# Mutating a minibinder against an HTH deoR-type protein

The target was an HTH deoR-type domain-containing protein from Enterobacteriaceae.

Target sequence: MTNTVKINQIDRVAIAVLHMPGCVIRDICEALDVSASTACNFLRSLTRKGIITRKHNGTQYVYTAAEGACIPDVVLPFMLEKPKDPEKLQAVEALAQELELKGLWRRAATQYTSALNMACNSNEMLRLCQRRDACYRRAARRA

Starting binder: MSLRERYRAFERALRKMERRFASQFRRRRRNGRSSRSLLNRFQRAEKQMMKKYQPVIQAAADAEEED

Folding the sequences together gives this model.
């Protein structure tokens, strides 16, 4: 497969840190589909080179791109993930919550289903599933 | 099968699917593995489930409005 630009793994990590200031190692693993050991090695190397900086928050290190660092201006696949229209996702969730207040649980669940099709990470997916499941449980008790 | 019985079958199928995927998401986070392919698989399964049960989902929603 030929792509427009080939980016090595260490540069991919640097680009991810630039896009996610204050990120932790788990954020890099999820964004780039890499193991914790791989992410750790590249984060350490980038820190030694002065391309990124780190600060310990009491629990773990958080990473930020160093001021003036030379990091490629390239768009990675995780930057192009859904939703393409985050305002639409927010509007659908607001409608679902409005329907919940009216006790229209099954209609609210339909709106949460639409939101799930727009979700682009596992946290959004699991949260929306939990809300929808609660709507279905409330609808079953009422009936 | 009545509408009520069909709707409950849909709910059980959906919860079972969601629980299996939630378990897989937690396992991948424990092992430091990416969840991206799992997210894509879940969204495809979700769409197939909704398509299969669309008539039941719509009928139940219509009945709810009349309460």
């Amino acid at each position: 497969m030929t792509n427009t630009v080939k980016i090595n793994q260490i540069d991919r990590v640097a680009i991810a840190v630039l896009h996610m200031p204050g990120c932790v190692i788990r954020d890099i693993c999820e964004a780039l589909d890499v193991s914790a050991s791989t992410a750790c090695n590249f984060l350490r190397s980038l820190t030694r080179k002065g391309i990124i900086t780190r600060k310990h928050n009491g629990t773990q290190y958080v990473y930020t791109a160093a001021e003036g660092a030379c990091i490629p201006d390239v768009v990675l696949p995780f930057m192009l993930e859904k939703p393409k229209d985050p305002e639409k996702l927010q509007a659908v969730e607001a409608l679902a919550q409005e329907l919940e207040l009216k006790g229209l649980w099954r209609r609210a669940a339909t709106q949460y289903t639409s939101a799930l099709n727009m979700a682009c990470n596992s946290n959004e997916m699991l949260r929306l599933c939990q809300r929808r499941d609660a709507c279905y449980r409330r609808a079953a008790r009422r009936a | 099968m009545s509408l009520r019985e069909r709707y409950r079958a849909f709910e059980r199928a959906l919860r079972k699917m969601e629980r299996r995927f939630a378990s897989q998401f937690r396992r991948r986070r424990r092992n430091g593995r990416s969840s991206r392919s799992l997210l894509n698989r879940f969204q495809r399964a979700e769409k197939q489930m909704m398509k299969k049960y669309q008539p039941v989902i719509q009928a139940a929603a219509d009945a709810e409005e009349e309460d």

All structures and effects on binding described here were computed, and none has been checked by experiment.

## Along the binder's two helices

The first candidate was F42Y/A60L/A61L, all in helix 2. Binder F42 had rested against target M125 and C129, A60 had met target R106, and A61 had grazed target R106 and R107. By the model, it was less likely to bind, so the starting design remained the template. No reliable placement emerged. A tyrosine hydroxyl may have suited the nonpolar patch poorly, but the mutations could not be separated.

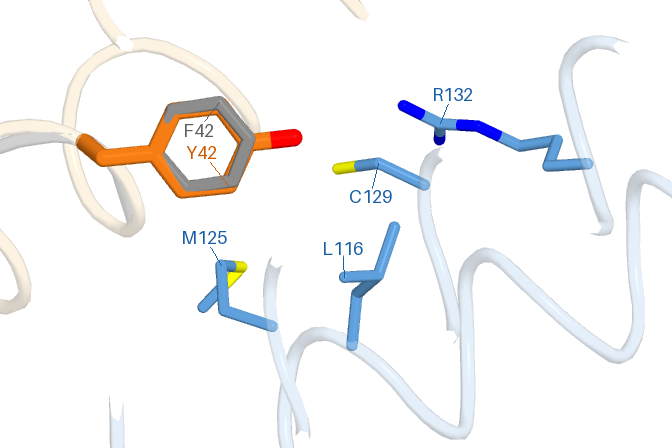
F42Y overlaid on the earlier pose near target L116, M125, C129 and R132, with the old side chain gray, the new one orange and target residues blue. In every panel, a dashed line is a polar contact in that particular model; the discussion ignores those that don't recur across predictions.

R15Y/R29W/Q43F introduced three aromatics. Binder R15 had touched target R137, R29 had made only glancing contact, and Q43 had hydrogen-bonded to the backbone of target L116 and A119. Predicted binding became far less likely, and the candidate was dropped. Its position was uncertain, though phenylalanine could not have supplied glutamine's hydrogen bonds.

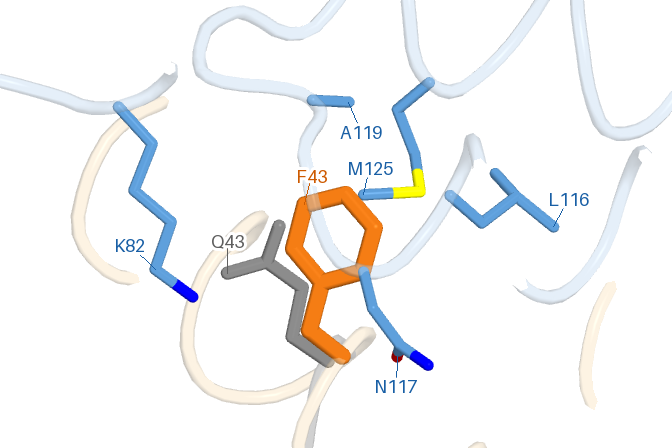
Q43F overlaid on the earlier pose, with target K82, L116, N117, A119 and M125.

Next came R36Q/M50K/A60D. Binder R36 had bonded to the backbone of target E30 and formed a salt bridge with target E81, while M50 and A60 had lain against target T113 and R106, respectively. The model judged this candidate much less likely to bind and could not place it. Losing the salt bridge and charging two nonpolar contacts were both plausible costs.

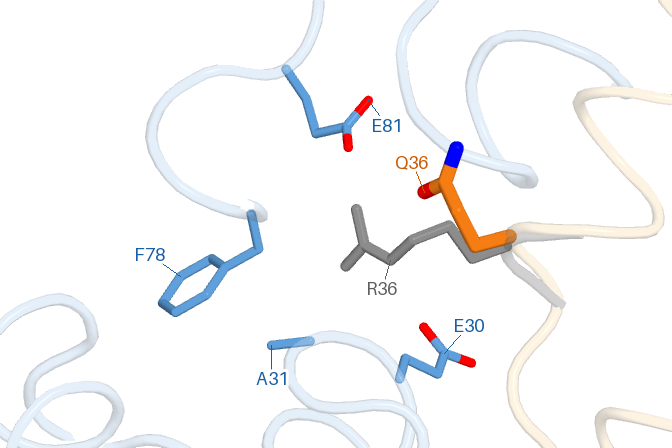
R36Q overlaid on the earlier pose, with target E30, A31, F78 and E81.

L14D/L39W/E46W spanned both helices. Binder L14 had touched target R132 and Y136, L39 had met target C120, N121 and M125, and E46 had paired with target R132. The candidate was computed to be less likely to bind and was set aside. Without a dependable structure, crowding by the tryptophans and the loss of leucine packing or the charge pair remained guesses.

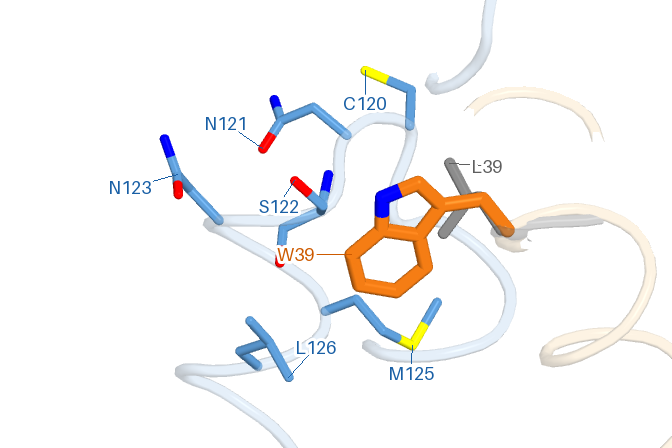
L39W overlaid on the earlier pose, with target C120, N121, S122 and M125.

R4A/F10V/A61L shortened two helix 1 side chains and enlarged one in helix 2. Binder R4 had brushed target A143, F10 had leaned on target Y136, and A61 had scarcely reached target R106 and R107. By the model, this candidate was far more likely to bind, and it became the template. L61 now settled against both arginines, and binder E64 gained a salt bridge and a backbone hydrogen bond to target R107. A4 touched target A143, while V10 had no lasting contact. Leucine may have secured the end of helix 2, although it had not been enough in the first candidate and was not isolated here.

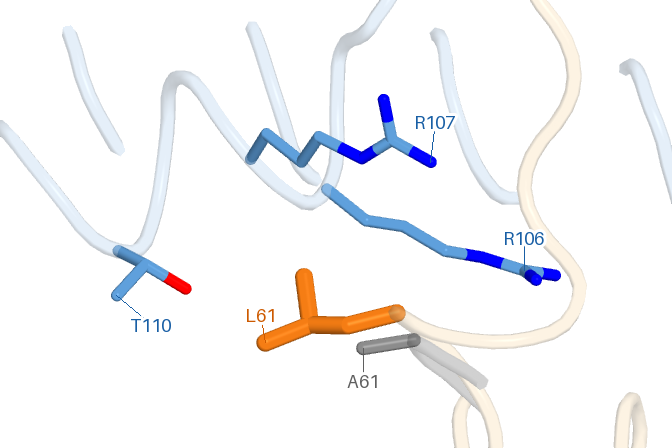
A61L with target R106, R107 and T110.

## Beside target Y136 and N117

L14F stood alone, changing a helix 1 leucine that lay against target Y136. The model rated it more likely to bind, and it was carried forward. F14 kept the same partner, and the distant backbone of binder L61 gained a hydrogen bond to target R107. A flat aromatic ring probably fitted the tyrosine's surface better.

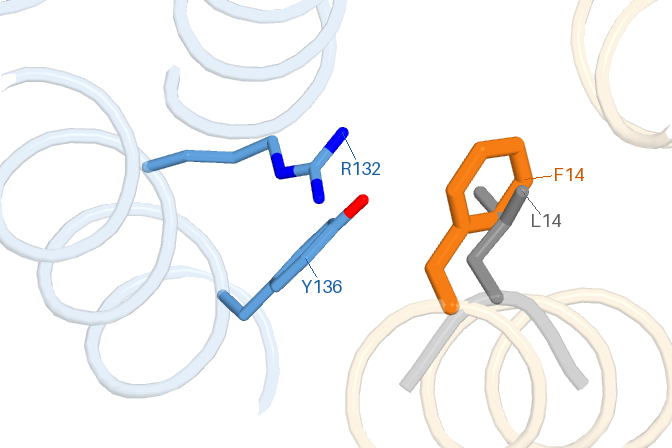
L14F with target R132 and Y136.

Q43L replaced the helix 2 amide that bonded to the backbone of target L116, N117 and A119. Binding became far less likely in the prediction, so glutamine stayed. L43 only skimmed the surface, binder F42 lost target L116, and binder K47 lost target N117. Since leucine is similar in size but has no polar side-chain group, the hydrogen bonds seemed to hold this stretch in place.

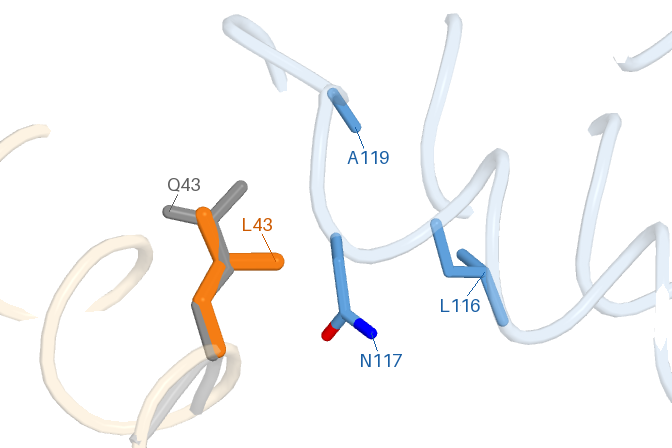
Q43L with target L116, N117 and A119, the old binder overlaid on the new pose.

## The binder's tail and the helices before it

E18G/E64R/E66W removed three acids. In helix 1, E18 had touched target C129 and paired with target R132. In the tail, E64 had bonded to the backbone of target W105, R106 and R107 and paired with the R107 side chain, while E66 had met target K102 and L104. The candidate was much less likely to bind, by the model. All three replacements made little or no contact, and binder D67 shifted toward target L104 and R106. Arginine was probably a poor match for a positively charged site, and glycine may have loosened helix 1.

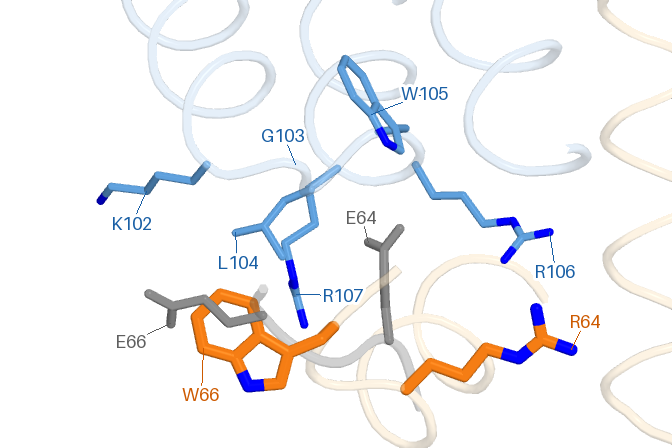
E64R/E66W with target K102, L104, W105, R106 and R107.

L61I changed the branching of the residue lying across target R106, R107 and T110. The model found it about as likely to bind, and the template kept leucine. I61 preserved these contacts, and binder A60 picked up target R106. The site apparently accepted either aliphatic shape.

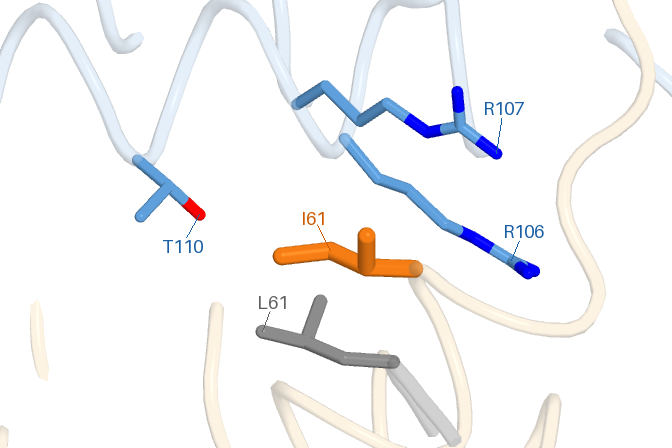
L61I with target R106, R107 and T110.

F14W enlarged the binder ring beside target Y136. This left the candidate far less likely to bind in the model. W14 contacted target R132 instead, and binder M50 lost target T113. With leucine and tryptophan both behind phenylalanine, the site seemed to favor a ring of limited size.

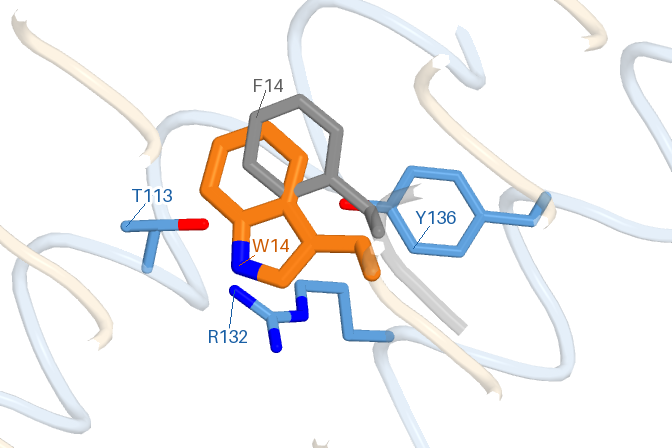
F14W with target T113, R132 and Y136.

## Polar contacts along the helices and tail

R36Y/Q43L/K47R altered helix 2. Binder R36 had engaged target E30 and E81, Q43 had bonded to the target backbone around N117, and K47 had rested on that asparagine. Predicted binding was much less likely, and the template stood. No trustworthy arrangement emerged. Q43L had been damaging alone, so little could be inferred about its companions.

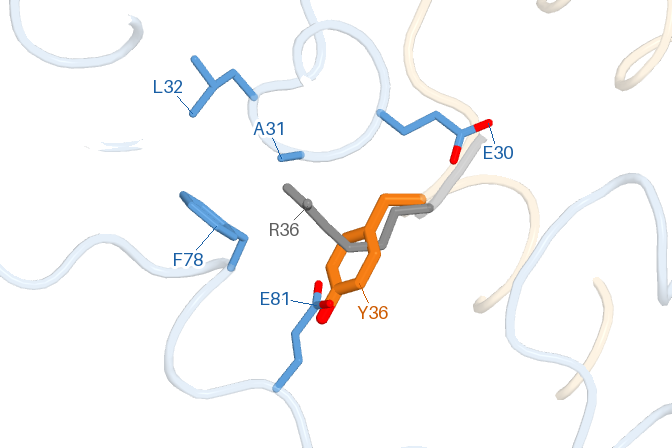
R36Y overlaid on the earlier pose, with target E30, A31, L32, F78 and E81.

In R29F/E46D/E64F, binder R29 had hydrogen-bonded to target N123, E46 had paired with target R132, and E64 had held target W105 through R107. The model made this candidate far less likely to bind and left its position unresolved. Phenylalanine could not reproduce the tail glutamate's polar bonds, and the shorter aspartate may have fallen short of target R132.

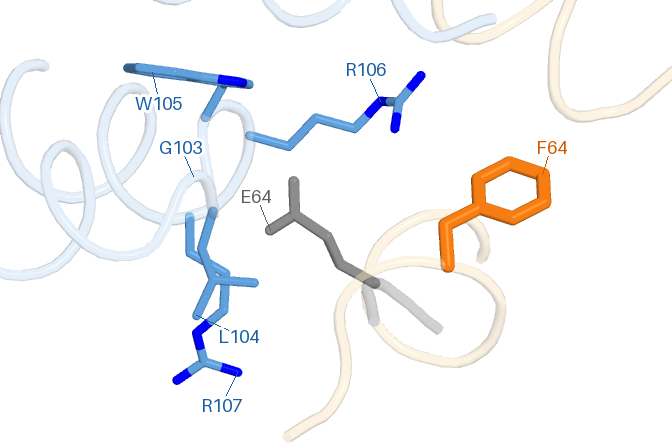
E64F with target G103, L104, W105, R106 and R107.

## The target surface from S122 to Y136

R15M/F25V/A63E followed. Binder R15 had touched target Y136, F25 had covered target S122 and M125, and A63 had lacked a regular partner. The candidate was more likely to bind, by the model, and became the template. M15 lay against target D133 and Y136, and E63 formed a salt bridge with target R106. V25 kept target S122, while binder F21 gained target M125 and L126, perhaps because valine left it room. Either the repacking or the new charge pair could have helped.

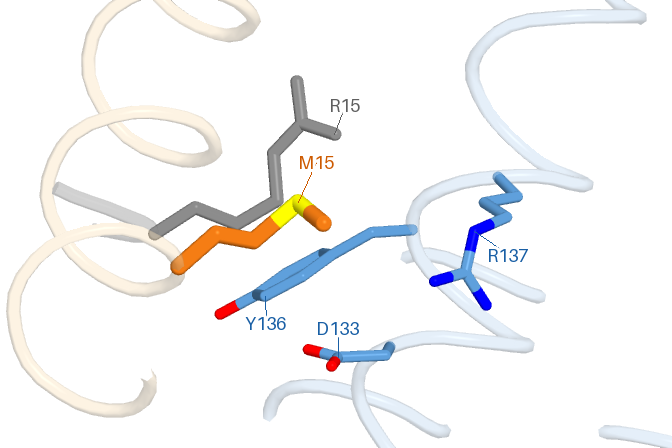
R15M with target D133, Y136 and R137.

In E11A/E18S/E65L, binder E11 had touched target Y136, E18 had paired with target R132 close to the like-charged target D133, and E65 had only brushed the surface. The prediction shifted to less likely binding, and the candidate was discarded. A11 kept its partner, S18 hydrogen-bonded to target R132, and L65 reached target L104 and R107. Trading away the salt bridge may have hurt, as may contacts lost by binder Q43, L61 and E64.

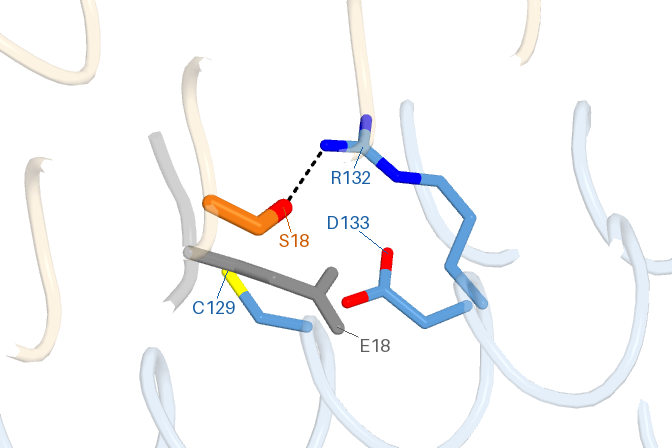
E18S with target C129, R132 and D133.

## Around target R106, R132 and E81

Y7R/R36W/E46W changed binder Y7, which had rested on target R106, R36, now only lightly touching target E81 and C120, and E46, a partner of target R132. By the model, binding was far less likely. W36 found target F78, and W46 spread over target L116, M125 and C129, but the salt bridge was gone and R7 sat beside the positive target R106. The added nonpolar contact apparently did not offset the poorer charge matching.

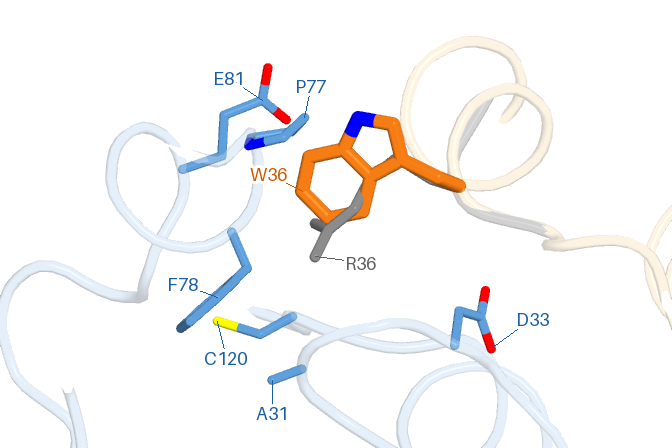
R36W with target P77, F78, E81 and C120, the old binder overlaid on the new pose.

For R8H/R36Y/F42R, binder R8 had touched target A140, R36 had grazed target E81 and C120, and F42 had sat against target L116 and C129. This candidate was modeled as much less likely to bind. H8 hardly reached its partner, Y36 met target F78, and R42 brought positive charge near target R132. Binder F21 also lost target M125 and L126. Putting arginine on a nonpolar patch beside another arginine was a likely contributor.

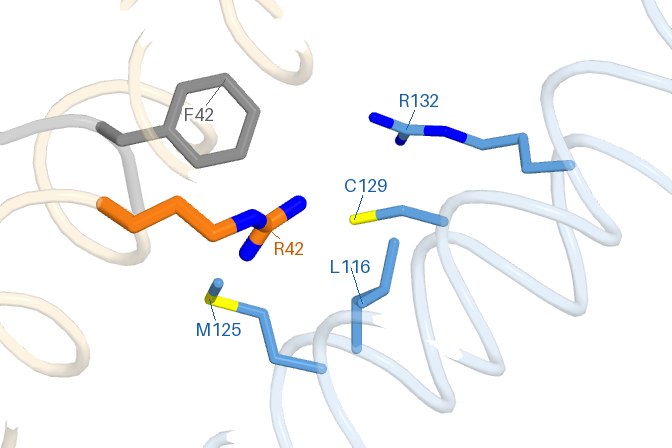
F42R with target L116, M125, C129 and R132.

Y7D/F14T/E66Y replaced binder Y7 at target R106, F14 at target R132 and Y136, and E66 at target K102 and L104. The model rated it far less likely to bind, leaving the template unchanged. D7 gained a salt bridge to target R106, but T14 made only faint contact and Y66 lost the charge pair with target K102. Binder M15 also left target Y136, suggesting that the ring at binder position 14 had supported neighboring packing.

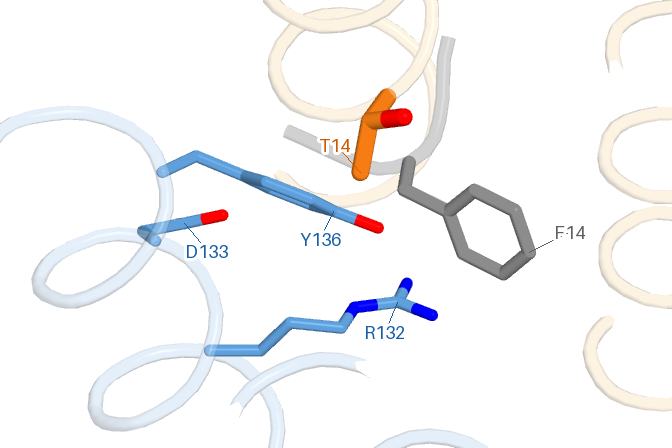
F14T with target R132, D133 and Y136.

## Near target S122 and the interface edges

In R8A/E11A/L39E, binder R8 had touched target A140, E11 had met target Y136, and L39 had lain against target N121, S122 and M125. Binding was more likely by the model, and all three mutations entered the template. A8 had no persistent contact and A11 stayed on target Y136. E39 kept leucine's partners and added a hydrogen bond to the backbone of target S122. Binder Y7 gained target Y136, and binder R28 paired with target D33. Glutamate may have capped the start of a target helix, where backbone NH groups are exposed, though its share was not isolated.

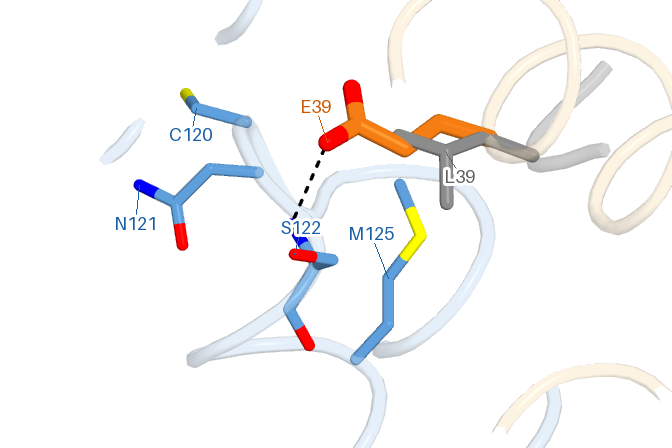
L39E with target C120, N121, S122 and M125.

V25Y/S34N/E64S changed binder V25 at target S122, the loop residue S34 at target E30, and E64 at target L104 through R107. The candidate was predicted to be far less likely to bind and was not kept. It could not be placed reliably. Serine lacks glutamate's reach and charge, a possible cause consistent with the other replacements of binder E64.

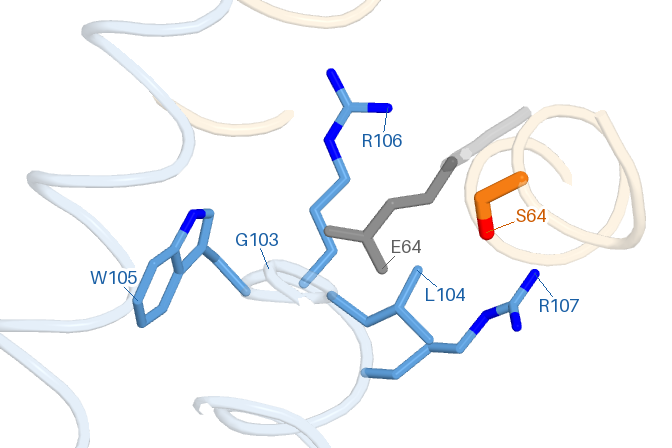
E64S overlaid on the earlier pose, with target G103, L104, W105, R106 and R107.

## The whole interface

The best design carried R4A/R8A/F10V/E11A/L14F/R15M/F25V/L39E/A61L/A63E. By the model, it was far more likely to bind than the starting design, and its interface was predicted with confidence.

Final binder: MSLAERYAAVARAFMKMERRFASQVRRRRRNGRSSRSLENRFQRAEKQMMKKYQPVIQAALDEEEED

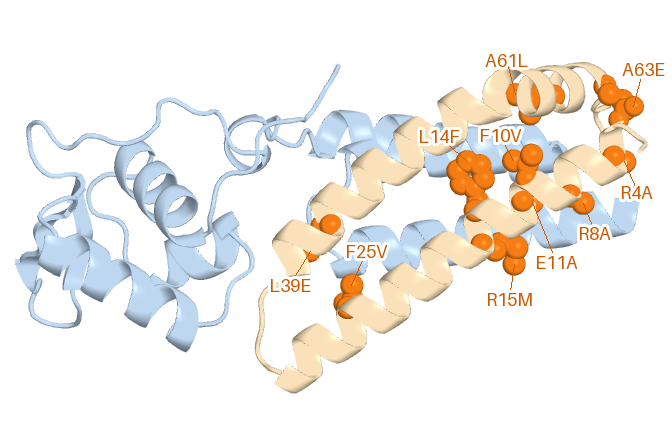
The final complex, with the target pale blue, the binder pale orange and side chains that differ from the start as orange spheres.

The clearest preferences came from single mutations. The predictions favored phenylalanine at binder position 14, against target Y136, over both leucine and tryptophan. At binder position 43, they strongly favored glutamine, bonded to the backbone of target L116, N117 and A119, over leucine. At binder position 61, leucine and isoleucine served about equally across target R106, R107 and T110.

Combined mutations gave less certain guidance. The predictions favored glutamate at binder position 64, where it met both the target backbone and target R107, and at binder positions 18 and 46, facing target R132. Binder E39 and E63 arrived in improved candidates, reaching the backbone of target S122 and the charge of target R106. Binder F21 and F42 covered the nonpolar surface formed by target L116, M125, L126 and C129.

Overall, the predictions favored moderately sized hydrophobic side chains on the nonpolar patches, acids opposite the target's arginines, and polar groups on its exposed backbone. They disfavored candidates that put positive charge near target R106, R107 or R132, or that exchanged binder Q43, E46 or E64 for hydrophobic bulk.